Student: The target is a DUF6933 domain-containing protein from Denitrovibrio: MLHFNLTKQMYEKLIWAGTDMSADKIENCWHWHMKIITFGRMNCVLAVEEETRYAIVILDLKKAELKDFQKYFMIEMDNHLSTMFMYSDKIVLDKLRAFMTDLWDDISYSKPISRSVSAHMTQMEYEIDSFCHRKLGDYLPASNIELQTMCHYLNERLRSLGKKHDYHIPMDRFRNKVLELIGVEFDNVVQMDDFR

The starting nanobody, numbered sequentially, is: QVQLQESGGGSVQAGGSLKLSCAASGRTLRGYDIGWFRQAPGQDREFVATIKFDGSTEYADSVKGRFTISRDNAKNTGYLQMNSLKPEDTAVYYCAAGFEEFRGLLGDLYYWGQGTQVTVSS

This is the structural model for those sequences.
Amino acid sequence: MLHFNLTKQMYEKLIWAGTDMSADKIENCWHWHMKIITFGRMNCVLAVEEETRYAIVILDLKKAELKDFQKYFMIEMDNHLSTMFMYSDKIVLDKLRAFMTDLWDDISYSKPISRSVSAHMTQMEYEIDSFCHRKLGDYLPASNIELQTMCHYLNERLRSLGKKHDYHIPMDRFRNKVLELIGVEFDNVVQMDDFR
Amino acid sequence: QVQLQESGGGSVQAGGSLKLSCAASGRTLRGYDIGWFRQAPGQDREFVATIKFDGSTEYADSVKGRFTISRDNAKNTGYLQMNSLKPEDTAVYYCAAGFEEFRGLLGDLYYWGQGTQVTVSS
Repeated sequence: MLHFNLTKQMYEKLIWAGTDMSADKIENCWHWHMKIITFGRMNCVLAVEEETRYAIVILDLKKAELKDFQKYFMIEMDNHLSTMFMYSDKIVLDKLRAFMTDLWDDISYSKPISRSVSAHMTQMEYEIDSFCHRKLGDYLPASNIELQTMCHYLNERLRSLGKKHDYHIPMDRFRNKVLELIGVEFDNVVQMDDFR
Repeated sequence: QVQLQESGGGSVQAGGSLKLSCAASGRTLRGYDIGWFRQAPGQDREFVATIKFDGSTEYADSVKGRFTISRDNAKNTGYLQMNSLKPEDTAVYYCAAGFEEFRGLLGDLYYWGQGTQVTVSS
């Protein structure tokens, strides 16, 4: 079960689009935090996983697409997981596919986003602007490859979890969290961490 | 893994009606686009109708206005209501489930039922 934590602006955009936000939150949801970020006339969404700070950017959502926001989040999640696990064995890939199909349960929504996630989102917005300026000539990513490259840049940066000397790379933590969510044992994950 | 089982086929006179069902097991159909295809003897499998996860529908021109696709996610079942049947509707009808707009892990997932025979006599 997904739970979307929203900024005020994101919540208002979903209301305007007519998104069904009536589902009740259940226990042990997978928490994501959502913020509208604007590039010119385009409305994009910065989505951040609560525990790992893994970022997904969804480009240029119109009203009709915002009404079906879950679909467009799931399309981008599918792209991220496909890239992240593309060399995994068939058992892992089949579990990922099953996990993804099960995420179509009712999505619950609430306000506000976490303050600590909000602070990281502010850093990520600066990093997005810098990436677009330096690598894309002040344009947004125009292809899936460019979008994945930008998100990879965001997700390889060190993030503080609020404790002294407690820094993590969102990419690595998210990979481990996904393996945990699909029920893959960690016996090779510890050894794989040695190869980074 | 999704397993699909069609039912509701049979023989009917021209102008009659049939309702096909596509029951899923193993996984919920909730996130899938559901489609119906048909194959007459000696012909290629052809598209009939699709219903997306959001409820939007699309029909082949040959069945538009006569056939209605629907879904019941609570029963994990898709349906095809076929009215004003013609002899040229005679075929094996296949249910399919997949993800039309996905390009990653889900973009190559496609599940088929075993098919159900529909025969329309003049």

Tutor: Every structure and every effect on binding here is computed, not measured.

Student: The first candidate is F99D. In the binder's CDR3, F99 rests against the target's T101 and W104. Does it improve recognition?

Tutor: No, predicted recognition worsens sharply, and no reliable pose emerges. A small, charged aspartate is probably a poor substitute for a ring that covers nonpolar surface.

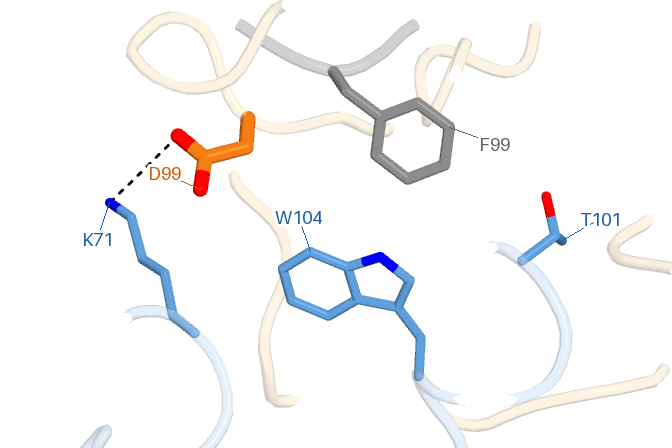
F99D is shown near target K71, T101 and W104, with the old side chain gray, the new one orange and target residues blue. Dashes in these pictures mark polar contacts in a single prediction; the text follows the consensus of the predictions, so the two can differ.

Student: R103, also in CDR3, only grazes the target's D78 and N79. Would you keep R103I or drop it?

Tutor: Predicted binding hardly shifts, so the starting design remains the running best. Isoleucine brushes the same two residues, which suggests that arginine's charge contributes little here.

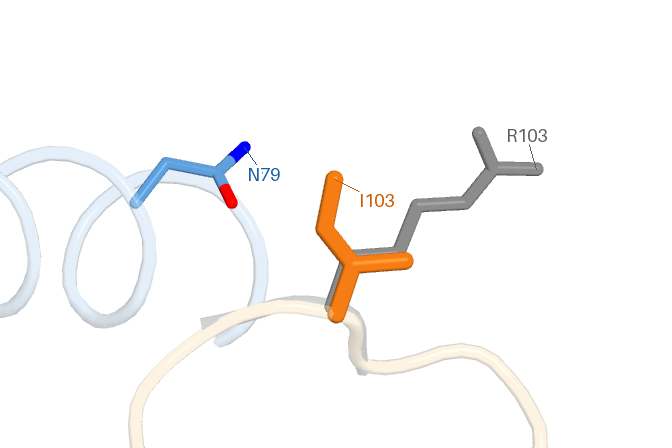
R103I is shown beside target N79.

Student: CDR3's D108 has no consistent contact with the target. With D108W, does binding drop?

Tutor: Yes, it is predicted to drop, and the pose becomes uncertain. The old contacts don't explain this, though bulky tryptophan might disturb the loop or forfeit an attraction to the target's nearby R97.

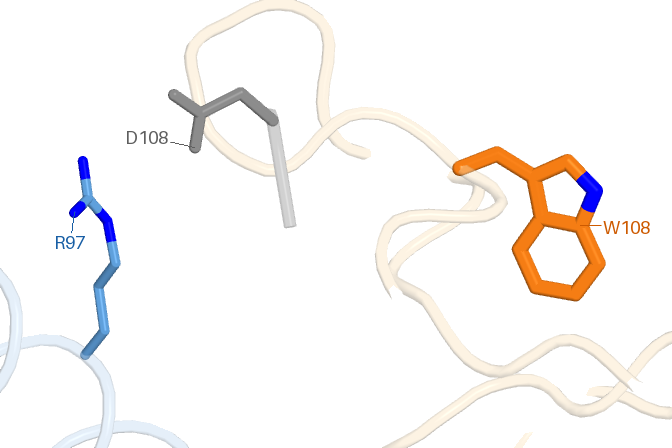
D108W is overlaid on the earlier pose beside target R97.

Student: Next come R30F and L105E together. R30 in CDR1 forms a salt bridge with target D106. L105 in CDR3 lies against target L81 and S82, and its backbone hydrogen-bonds to D78 and R97. Does binding go down?

Tutor: Yes, far down in the prediction, with no dependable pose. One mutation removes a charge pair and the other puts an acid by a partly greasy patch. Either could be responsible.

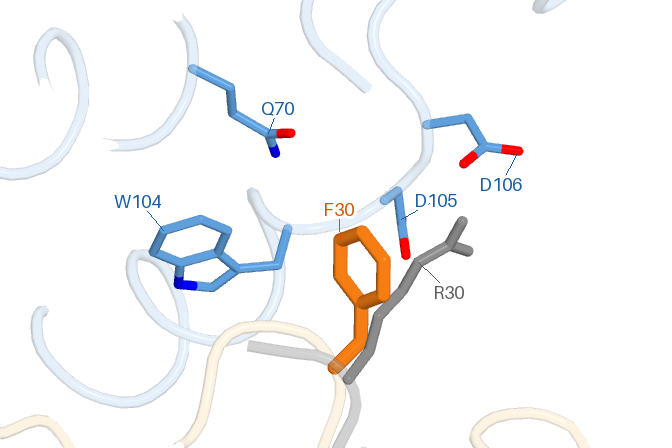
R30F is overlaid on the earlier pose near target Q70, W104, D105 and D106.

Student: The binder's L106 sits against target D78 and M100, with a backbone hydrogen bond to D78. What do you predict for L106N?

Tutor: Probably much weaker engagement, and the binder has no convincing placement. Asparagine is similar in size to leucine but polar, so it likely suits the methionine surface poorly.

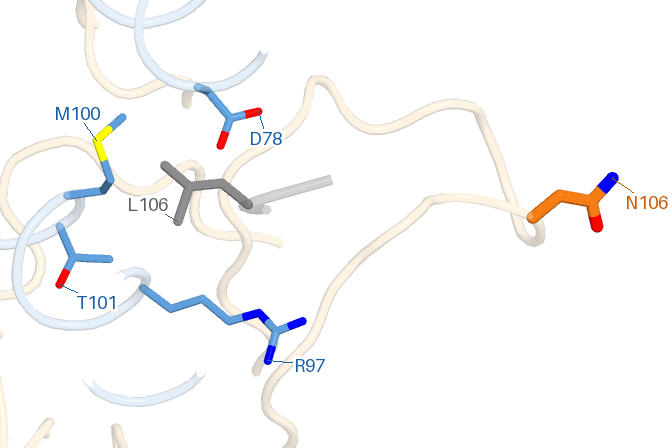
L106N is overlaid on the earlier pose near target D78, R97, M100 and T101.

Student: G104 in CDR3 also hydrogen-bonds to target D78 through its backbone. Is G104H a weaker or stronger partner?

Tutor: Far weaker, the prediction says, with no trustworthy pose. Glycine takes little room and allows unusual backbone angles, and the loop may need either property to approach D78.

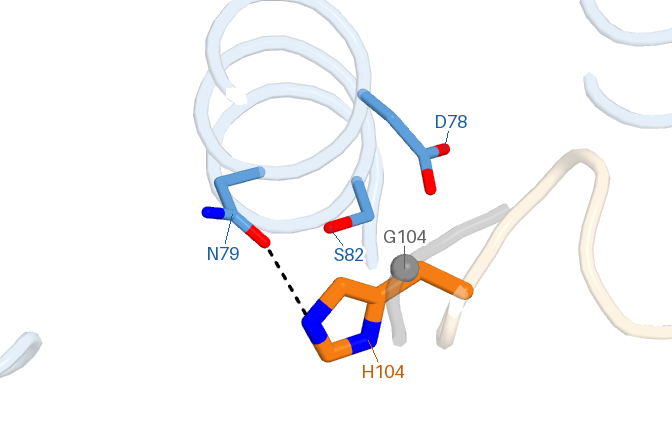
G104H is shown near target D78, N79 and S82.

Student: Back to the binder's L106, against target D78 and M100. Does L106K improve recognition?

Tutor: No, predicted recognition is far worse, and no pose is well supported. Lysine could in principle pair with D78, but as with asparagine, losing leucine's nonpolar fit seems to matter more.

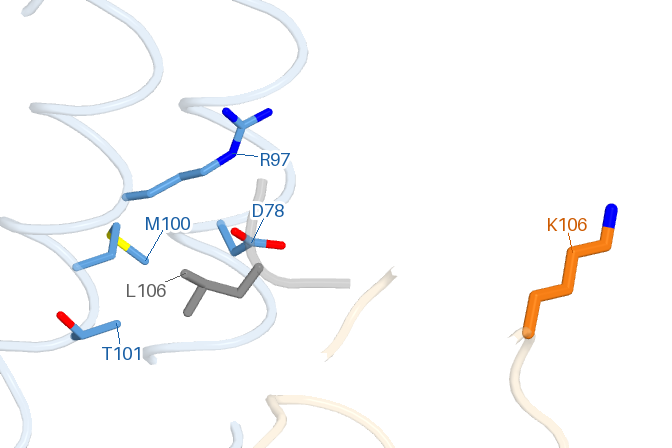
L106K is overlaid on the earlier pose near target D78, R97, M100 and T101.

Student: D54 in CDR2 sits close to the target's D68, another negative charge. Keep D54P or drop it?

Tutor: Keep it; predicted binding improves, and this candidate becomes the running best. Proline now nestles against D68. Removing the repulsion between two acids is the likely benefit, and proline may also steady the loop.

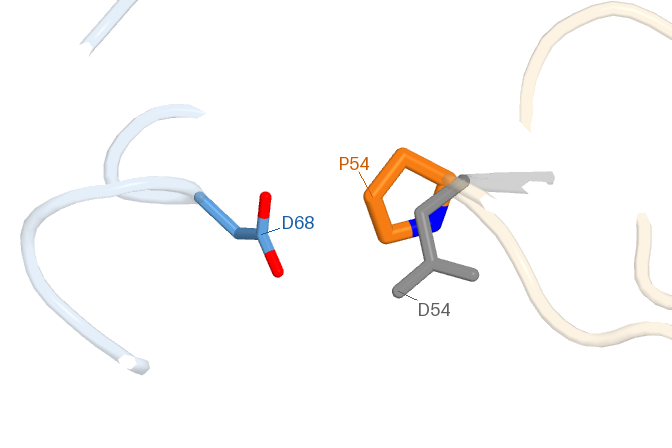
D54P is shown beside target D68.

Student: Now G31D with L106V. G31 in CDR1 just brushes target W104, while L106 has its contacts with D78 and M100. Does binding drop?

Tutor: Yes, steeply by prediction, leaving no reliable pose. Valine may be too short to replace leucine, and the new aspartate may be repelled by the target's D105 and D106. This candidate can't separate the two effects.

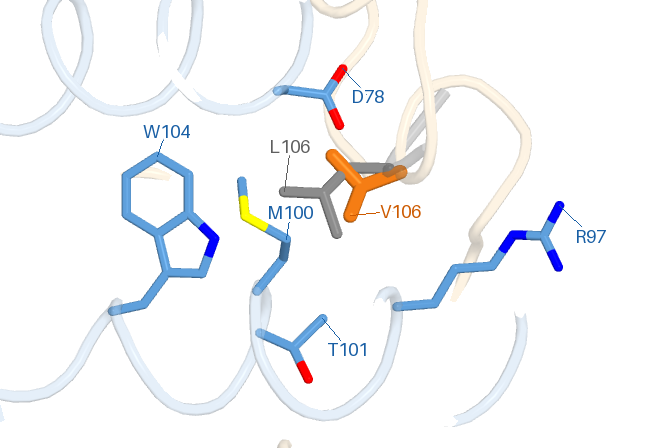
L106V is shown near target D78, R97, M100, T101 and W104.

Student: F102 in CDR3 packs against target M74, I75, D78 and W104. After F102R, does binding go down?

Tutor: Yes, a large fall is predicted, and the binder finds no settled position. The ring occupies a mostly hydrophobic site, where burying arginine's charge would probably be costly even with D78 nearby.

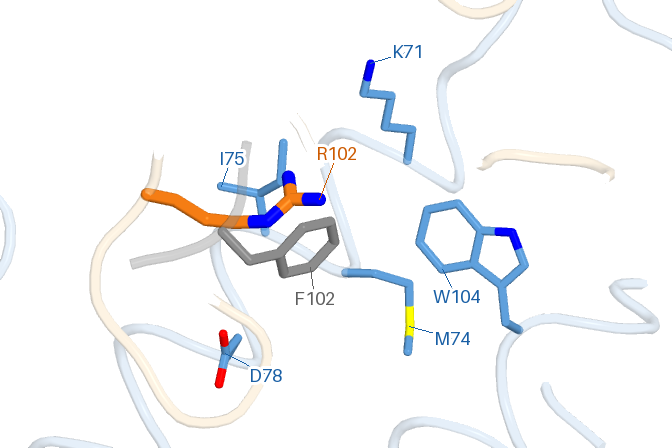
F102R is shown among target K71, M74, I75, D78 and W104.

Student: In the running best, R30 touches target W104 and D105, hydrogen-bonds to W104's backbone and pairs with D106. What does R30K do to engagement?

Tutor: Probably little, so it isn't carried forward. Lysine loses the hydrogen bond and the D105 contact, but still touches W104 and keeps the D106 salt bridge. Either positive residue seems to serve.

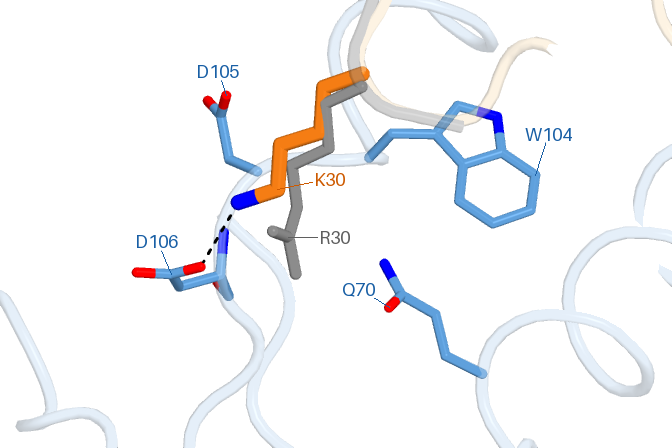
R30K is shown near target Q70, W104, D105 and D106.

Student: R27 in CDR1 lies against target A98 and forms a salt bridge with D102. Is R27Y a weaker or stronger partner?

Tutor: Weaker, by prediction. Tyrosine makes no lasting contact with the target. A neutral ring presumably can't replace a long, positive side chain reaching toward this acidic stretch.

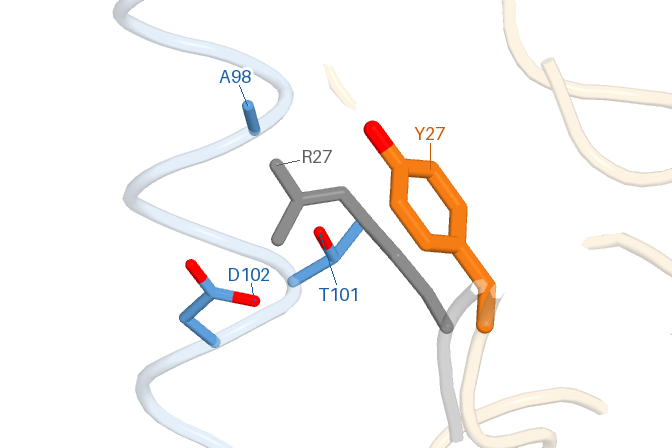
R27Y is shown near target A98, T101 and D102.

Student: What about R30K together with G31N? R30 contacts target W104, D105 and D106, and G31 only skims W104. Does recognition improve?

Tutor: Yes, predicted recognition improves, and both mutations join D54P in the running best. K30 pairs with D106 and hydrogen-bonds to D105's backbone. N31 rests on W104 and hydrogen-bonds to its backbone and to D105. Elsewhere, the binder's R27 gains contact with target T101 and L105 with R97, while F99 loses T101. Since R30K alone changed little, asparagine's polar contacts probably drive the gain, though it may depend on having lysine next door.

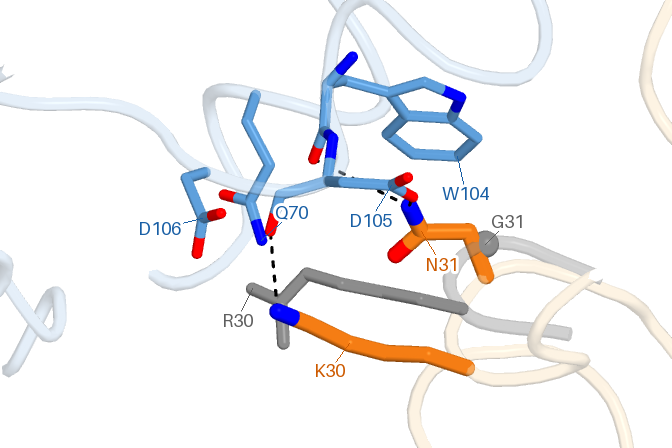
R30K and G31N are shown near target Q70, W104, D105 and D106.

Student: So N31 touches target W104 and hydrogen-bonds to both W104 and D105. Would you keep N31F or drop it?

Tutor: Drop it; predicted binding suffers. Phenylalanine still touches W104 but makes neither hydrogen bond. K30 also loses its bonds to D105 and D106, and R27 leaves T101, although F99 regains it. The bulky ring seems to unsettle CDR1's polar network.

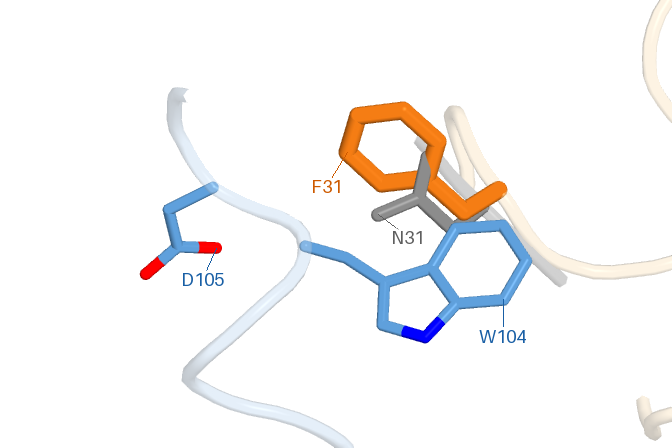
N31F is shown beside target W104 and D105.

Student: Y32 in CDR1 leans on target T101. With Y32F, does binding drop?

Tutor: No, it is predicted to climb, giving a new running best. F32 keeps the T101 contact. The binder's R27 gains a salt bridge with D105 and a hydrogen bond to T101's backbone, and L106 now reaches T101. R27 loses A98, and N31 loses its bond to D105. Removing the hydroxyl may let the loops settle more closely around T101, though that link is indirect.

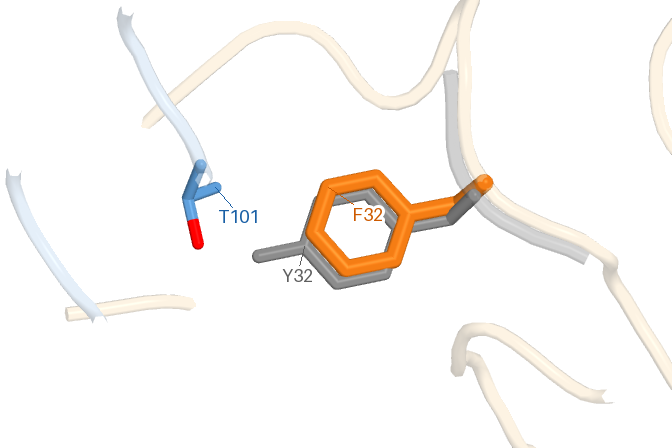
Y32F is shown beside target T101.

Student: Next are N31D and L105P. N31 touches target W104 and hydrogen-bonds to its backbone. L105 contacts L81, S82, L96 and R97, with backbone hydrogen bonds to D78 and R97. Does binding go down?

Tutor: Yes, the predicted loss is large, and no credible pose remains. Proline lacks a backbone NH to donate and has less reach than leucine, while aspartate brings negative charge toward an acidic loop. Either or both could be at fault.

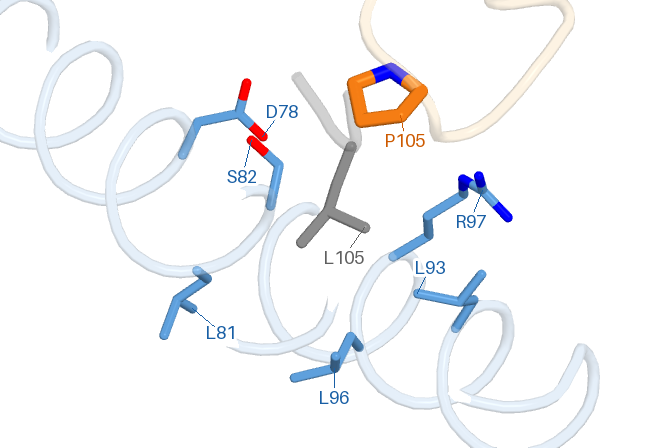
L105P is overlaid on the earlier pose near target D78, L81, S82, L93, L96 and R97.

Student: E101 in CDR3 forms a salt bridge with target K71. What do you predict for E101V?

Tutor: Probably much weaker engagement. Valine touches target I75, while the binder's N31 regains its bond to D105 and L106 its packing against D78. These additions apparently can't make up for the lost charge pair.

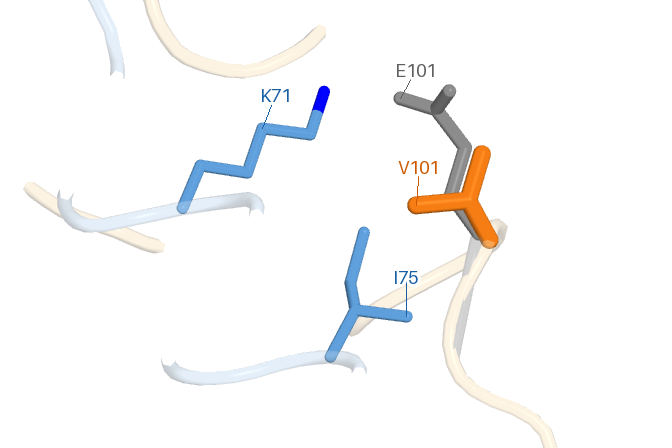
E101V is shown near target K71 and I75.

Student: Which design is best overall?

Tutor: The one carrying R30K, G31N, Y32F and D54P. It is predicted to bind far better than the start, with a confidently modelled interface: QVQLQESGGGSVQAGGSLKLSCAASGRTLKNFDIGWFRQAPGQDREFVATIKFPGSTEYADSVKGRFTISRDNAKNTGYLQMNSLKPEDTAVYYCAAGFEEFRGLLGDLYYWGQGTQVTVSS

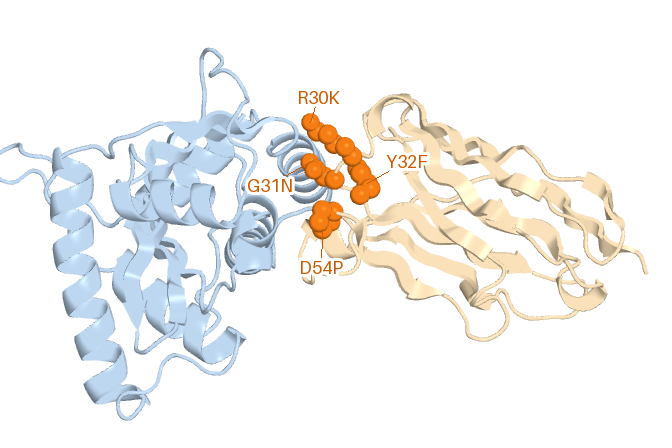
The final complex is shown with the target pale blue, the binder pale orange and the side chains that differ from the start as orange spheres.

Student: What does this target want from a binder?

Tutor: The predictions favor a hydrophobic CDR3 against the target's helices: F99 on W104, F102 among M74, I75 and W104, and L106 on M100. L105 covers L81 and L96, though it was only changed alongside other mutations. Glycine suits position 104, where the backbone joins those of 105 and 106 in bonding to D78. Position 103 looks more tolerant.

Around that core, they favor complementary charges. The binder's E101 pairs with K71 and, in the final design, D108 with R97, while R27 and a positive residue at 30 meet the target's D102, D105 and D106. They also favor asparagine at 31 for hydrogen bonding, phenylalanine at 32 against T101, and uncharged proline at 54 beside D68.

They argue against polar or charged side chains at 99, 102 and 106, bulky rings at 31, 104 and 108, an acid facing D68, and giving up the salt bridges at 27 and 101.